Q: The target is a nuclear transport factor 2 family protein from Rhizobium leguminosarum, and the design is an 87-residue minibinder.

Target sequence: MQSSAAAILERWSEAERRGSALDLLEVLADQFVGVGPVGFVLSRETWVARFADGWAYESLVLDDVTFRGAGDWRIGVGTVSQEGVFQGRRTEGRFRATFVLDIGHGKVVAIQFTPIAEPPKTVKT

Starting binder: MRFSIEEIARRFLEALDRSSAEDFGLSEEEFAEFKRRVEGIYRAVRANPEKARQPRGEKYALFKLQLAAARAGERALRLLRRVLEEA

In silico complex, binder last:
Amino acid sequence: MQSSAAAILERWSEAERRGSALDLLEVLADQFVGVGPVGFVLSRETWVARFADGWAYESLVLDDVTFRGAGDWRIGVGTVSQEGVFQGRRTEGRFRATFVLDIGHGKVVAIQFTPIAEPPKTVKT
Amino acid sequence: MRFSIEEIARRFLEALDRSSAEDFGLSEEEFAEFKRRVEGIYRAVRANPEKARQPRGEKYALFKLQLAAARAGERALRLLRRVLEEA
Repeated sequence: MQSSAAAILERWSEAERRGSALDLLEVLADQFVGVGPVGFVLSRETWVARFADGWAYESLVLDDVTFRGAGDWRIGVGTVSQEGVFQGRRTEGRFRATFVLDIGHGKVVAIQFTPIAEPPKTVKT
Repeated sequence: MRFSIEEIARRFLEALDRSSAEDFGLSEEEFAEFKRRVEGIYRAVRANPEKARQPRGEKYALFKLQLAAARAGERALRLLRRVLEEA
């Protein structure tokens, strides 16, 4: 059973998967801020511009999303796994993602991705 | 039927010319700025039609229209979506 927060994230993730600037602009708040896995701070416009600049998803999967918060605001935390192509170059990434959601207006207000680093295998002989 | 980006911009601007600031929940100044942005995009496409017909140029001009609508609000985005769906 999806909550209002889960529905907003589904709209966001579907817009991302489709590369739909129009759908993203409808689900991202006016004052949206995104922080990518490298640490760049992106406005709504620059976040959405990725598709015009040549980014295309092959897959985008959200796993283990939990929500907290009260009133009209929720914080979602989960795992984002993505595959995509940027100007002919294939990339993959797995991130811990934090979402700030305004469920009163049905908007994603902020996203931050943190790379999930695989630790070196230190128990090998 | 797919319309050119010039035709999409023209149709969007015509729809705005039939609208009022109140239709979008904007002040008169905000609405005028919105219309100026859309008009500027239309004029840029007309000024360089060869570039605008290239897939990259077409995609970028469409993106600029989408951004102009987003800055004006959800009602403006819905209007642009209707214009695009009619194309």

How does the binder sit?

A: Every structure here, like every gain, loss or tie, is computed rather than measured. From the binder's fourth helix, Phe63 rests on the target's Ala21, Val48, Ala49 and Ala52, Leu67 lies against Glu45, Ala70 meets Leu25, and Arg71 forms a salt bridge with Glu45. From its fifth, Glu74 pairs with the target's Lys107, Leu77 touches Leu25 and Glu26, and Arg81 lies on Leu22 while bridging to Asp23 and Glu26. This design begins as the running best, the one each mutant is made from and compared with.

Q: What happens with tyrosine in place of the binder's Phe63?

A: The mutant underperforms in silico. Tyrosine keeps the target's Val48, Ala49 and Ala52 and adds a hydrogen bond to the Glu45 backbone, but loses Ala21. This largely nonpolar patch may suit a plain ring better.

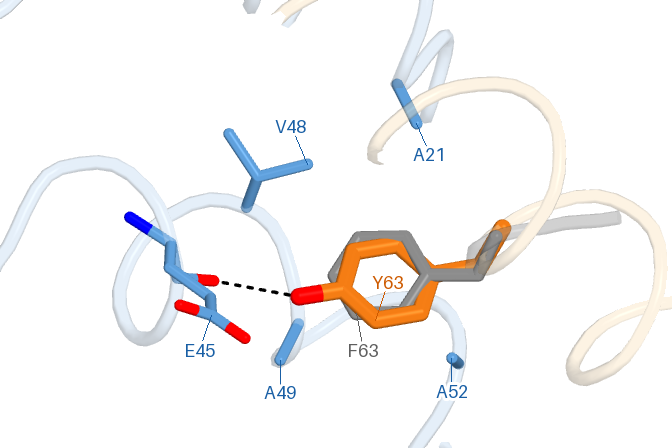
Tyrosine in place of Phe63 near Ala21, Glu45, Val48, Ala49 and Ala52, with the old side chain gray, the new one orange and target residues blue. These views use one predicted model apiece and draw its polar contacts as dashes; the description keeps to bonds found in a majority of the models.

Q: And proline in place of Ala70?

A: That is predicted to impair binding severely. Alanine sits against the target's Leu25, whereas the mutant has no dependable placement. Proline lacks a backbone amide hydrogen and may distort the fourth helix.

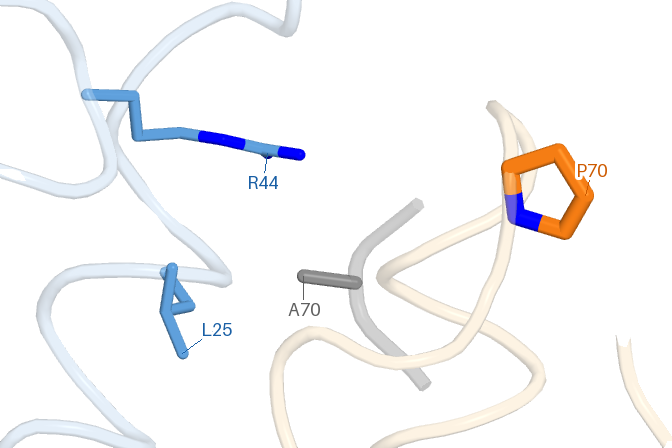
Proline in place of Ala70, overlaid on the earlier design's pose, near Leu25 and Arg44.

Q: What about histidine in place of Arg71?

A: It performs about the same in silico, so the running best stays. The salt bridge to the target's Glu45 becomes a hydrogen bond, suggesting that a full positive charge is optional here.

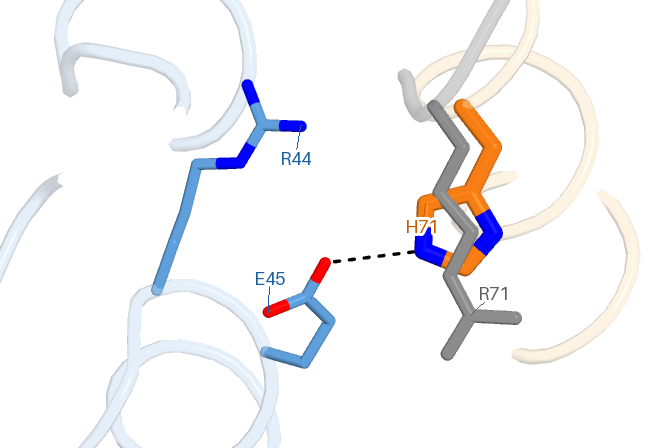
Histidine in place of Arg71, beside the target's Arg44 and Glu45.

Q: How does lysine in place of Ala70 fare?

A: It underperforms badly in silico, and how it would dock is uncertain. A long, charged side chain probably fits poorly where alanine's methyl group meets the target's Leu25.

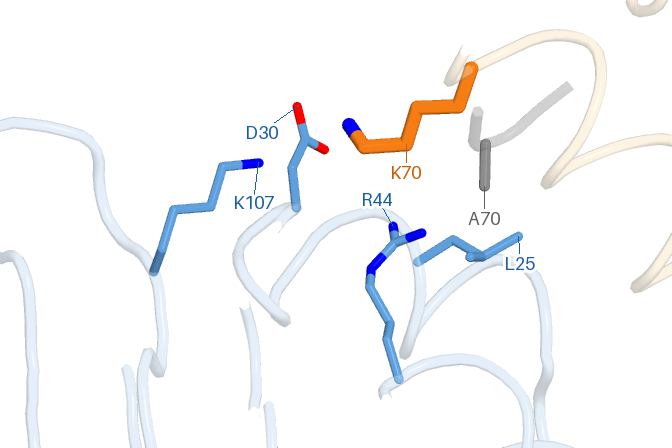
Lysine in place of Ala70, with the target's Leu25, Asp30, Arg44 and Lys107.

Q: What does alanine in place of Arg81 do?

A: Binding is predicted to suffer greatly, and no reliable pose emerges. Arginine lays its stalk on the target's Leu22 and offers its charge to Asp23 and Glu26. Alanine presumably lacks both the reach and the charge required.

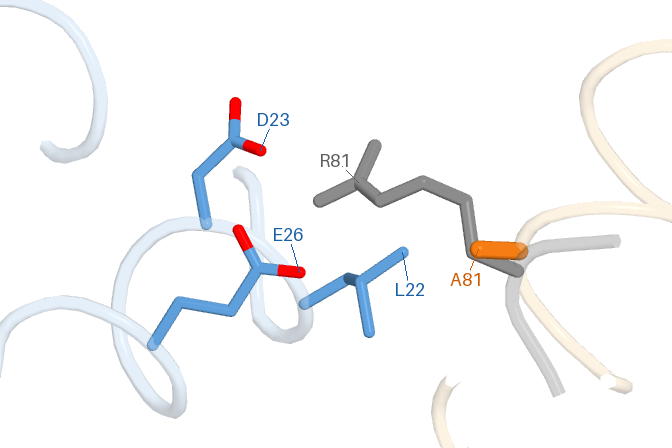
Alanine in place of Arg81, with the target's Leu22, Asp23 and Glu26.

Q: And methionine in place of Leu67?

A: This mutant outperforms in silico and becomes the running best. Methionine keeps leucine's contact with the target's Glu45 and also reaches Leu25, although the binder's Leu77 loses touch with Glu26. The longer, flexible chain plausibly helps by covering more nonpolar surface.

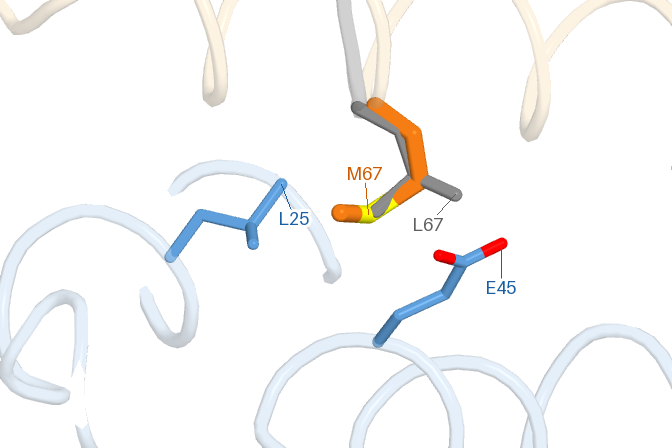
Methionine in place of Leu67, with the target's Leu25 and Glu45.

Q: What comes of arginine in place of Lys64?

A: Predicted binding is essentially unchanged, and lysine stays. Neither side chain makes a lasting contact with the target from this spot on the fourth helix, and the charge is preserved.

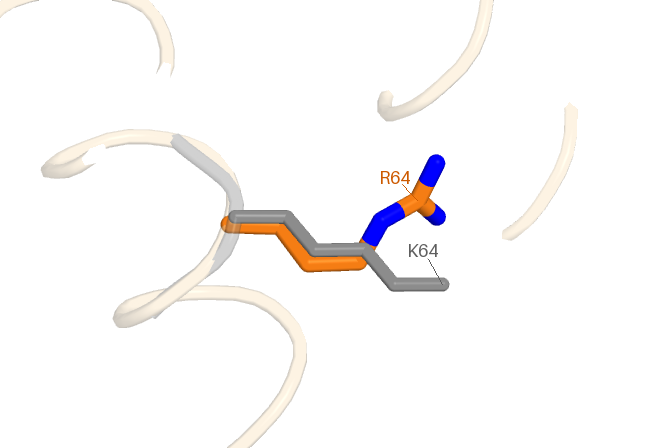
Arginine in place of Lys64, with no target residue close enough to draw.

Q: How about aspartate in place of Phe63?

A: The substitution is predicted to impair binding sharply, leaving no trustworthy pose. In the running best, the ring covers the target's Glu45, Val48, Ala49 and Ala52. A short acid would likely cover little of that surface and might repel Glu45.

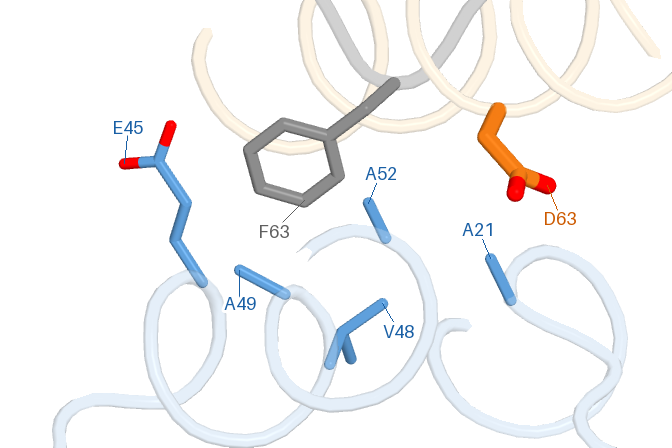
Aspartate in place of Phe63, with the target's Ala21, Glu45, Val48, Ala49 and Ala52.

Q: And tryptophan in place of Phe63?

A: It underperforms in silico. Tryptophan retains the target's Glu45 and Ala49 but gives up Val48 and Ala52, while the binder's Met67 picks up Val48. The larger ring seems to fit the patch less closely.

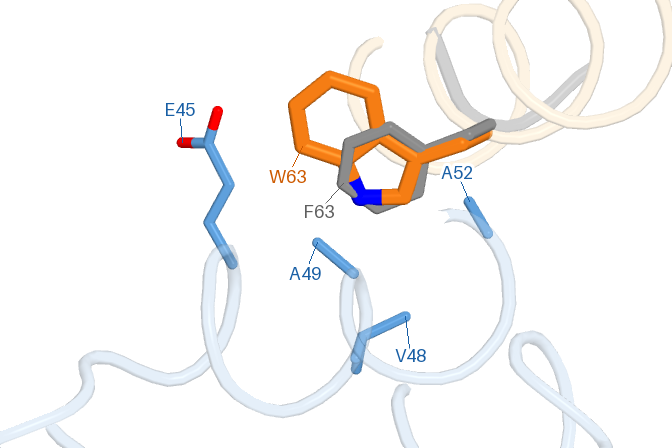
Tryptophan in place of Phe63, with the target's Glu45, Val48, Ala49 and Ala52.

Q: What happens with valine in place of Met67?

A: The prediction is a large loss of binding. Valine still touches the target's Glu45 but misses Leu25. Leucine misses it too, so contacts alone don't explain the size of the drop; valine's shorter reach and weaker preference for helices may contribute.

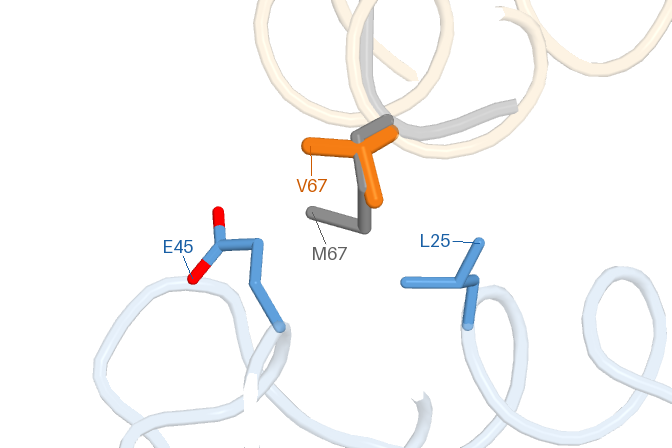
Valine in place of Met67, with the target's Leu25 and Glu45.

Q: What about methionine in place of Leu80?

A: It is predicted to improve binding and joins Met67 in the running best. Either side chain only grazes the target's Leu22 from the fifth helix, though the binder's Leu77 regains Glu26. These contacts offer no clear reason for the gain.

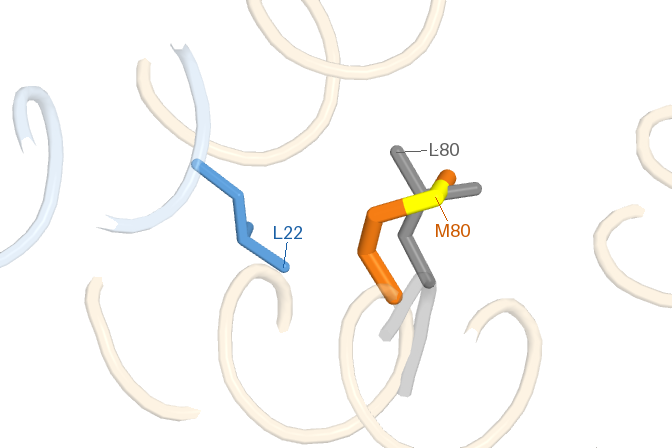
Methionine in place of Leu80, near the target's Leu22.

Q: And serine in place of Arg81?

A: In silico it underperforms by a wide margin, with its position on the target unresolved. A small hydroxyl apparently cannot replace arginine's contact with the target's Leu22 and its salt bridges to Asp23 and Glu26.

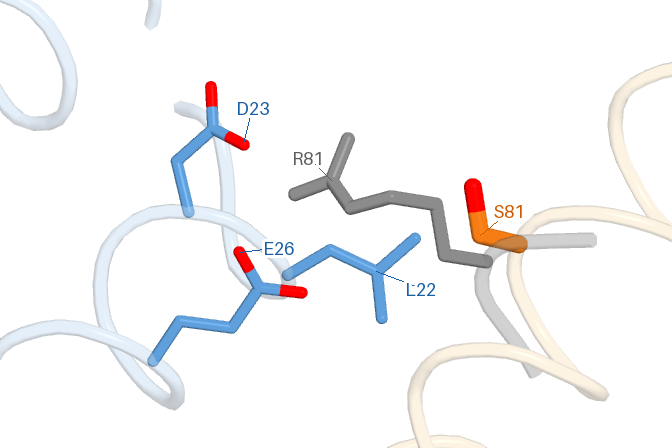
Serine in place of Arg81, with the target's Leu22, Asp23 and Glu26.

Q: How does serine in place of Gln66 fare?

A: It outperforms in silico and is carried into the running best. Glutamine only brushes the target's Ala21, Leu22 and Leu25, while serine settles against Ala21 and Leu22. The binder's Lys59 now hydrogen-bonds to the Gly19 backbone and lies on Phe51, and Phe63 reaches Ala21, although Leu77 lets go of Glu26. A smaller side chain may let the fourth helix sit closer.

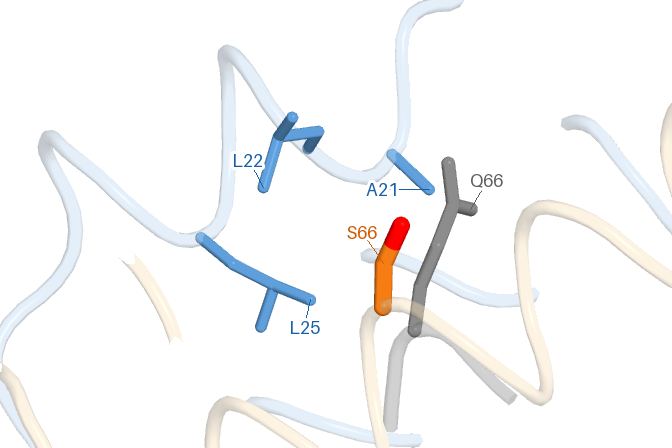
Serine in place of Gln66, with the target's Ala21, Leu22 and Leu25.

Q: What does isoleucine in place of Arg81 do?

A: It is predicted to impair binding heavily. Isoleucine touches the target's Leu22 and Glu26 but forms no salt bridges. The binder's Lys59 also loses its bond to Gly19, and Phe63 leaves Ala21. Together with alanine and serine, this suggests the position needs charge as well as bulk.

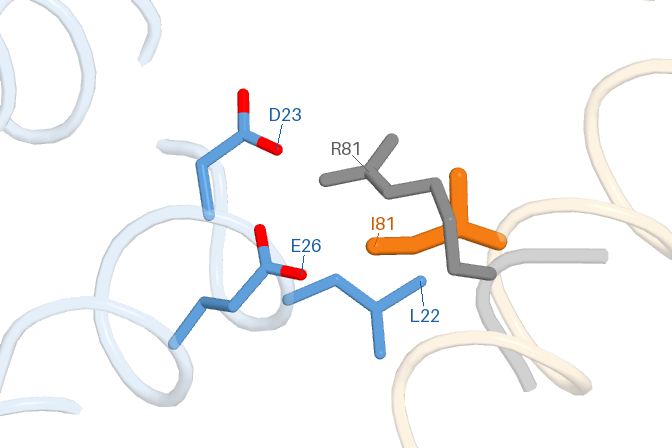
Isoleucine in place of Arg81, with the target's Leu22, Asp23 and Glu26.

Q: And glutamine in place of Phe63?

A: This mutant underperforms in silico. Glutamine holds the target's Ala21 and Ala49 but loses Glu45, Val48 and Ala52, while the binder's Tyr60 picks up Ala52. A slender polar chain seems a poor substitute for the ring's broad nonpolar face.

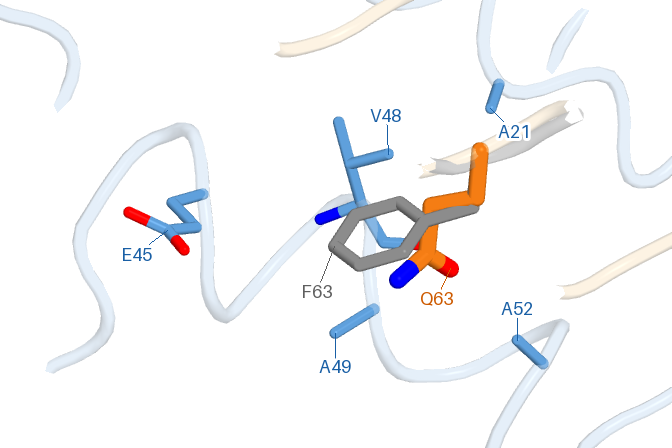
Glutamine in place of Phe63, with the target's Ala21, Glu45, Val48, Ala49 and Ala52.

Q: What about tyrosine in place of Arg71?

A: The two are roughly level in silico, so arginine remains. Like histidine, tyrosine trades the salt bridge for a hydrogen bond to the target's Glu45, which appears to serve about as well.

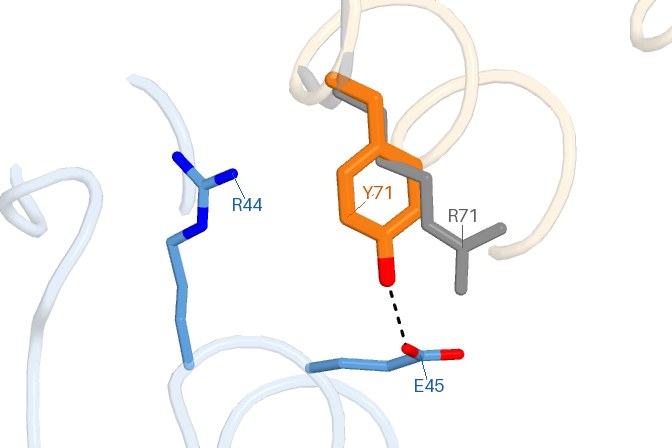
Tyrosine in place of Arg71, beside the target's Arg44 and Glu45.

Q: And valine in place of Leu84?

A: Predicted binding hardly moves, and leucine is kept. Both touch the target's Leu22 from near the binder's end. Meanwhile the binder's Leu77 gains Leu22 and Glu26, and Phe63 loses Glu45. A smaller nonpolar group seems sufficient here.

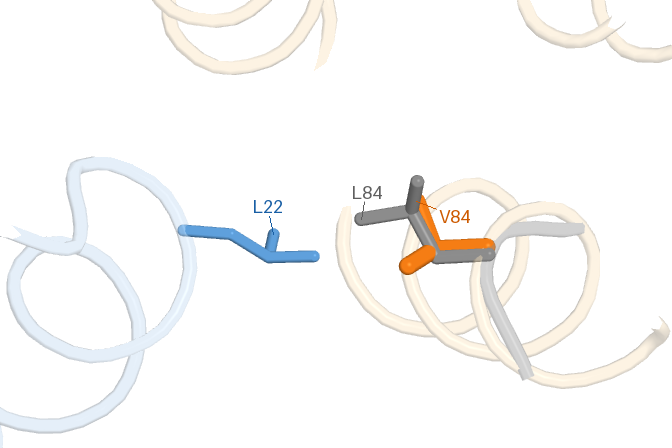
Valine in place of Leu84, near the target's Leu22.

Q: Which design is best overall?

A: The one with methionine in place of Leu67, methionine in place of Leu80 and serine in place of Gln66. It far outperforms the start in silico, and its interface is predicted with confidence.

Final binder: MRFSIEEIARRFLEALDRSSAEDFGLSEEEFAEFKRRVEGIYRAVRANPEKARQPRGEKYALFKLSMAAARAGERALRLMRRVLEEA

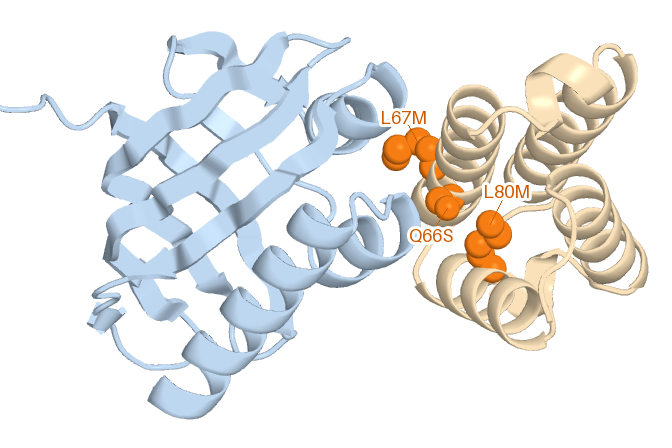
The whole final complex, with the target pale blue, the binder pale orange and side chains that differ from the start as orange spheres.

Q: What does this target want from a binder?

A: The predictions favor close nonpolar cover of its helices, flanked by complementary charge. On the binder, they favor phenylalanine at 63 over the target's Val48, Ala49 and Ala52, and arginine at 81 facing Asp23 and Glu26. They prefer small residues at 66 and 70, serine and alanine, and methionine at 67 to span the target's Leu25 and Glu45. Methionine at 80, Leu77 and a nonpolar residue at 84 complete the cover of the target's Leu22 and Leu25.

Position 71 accepts varied hydrogen-bonding partners for the target's Glu45. The binder's Lys59 and Glu74 also make contacts, the latter pairing with Lys107 despite lying near the like-charged Asp30, but no mutant tests them. The predictions argue against polar or larger residues at 63, valine at 67, proline or lysine at 70, and shorter, uncharged side chains at 81.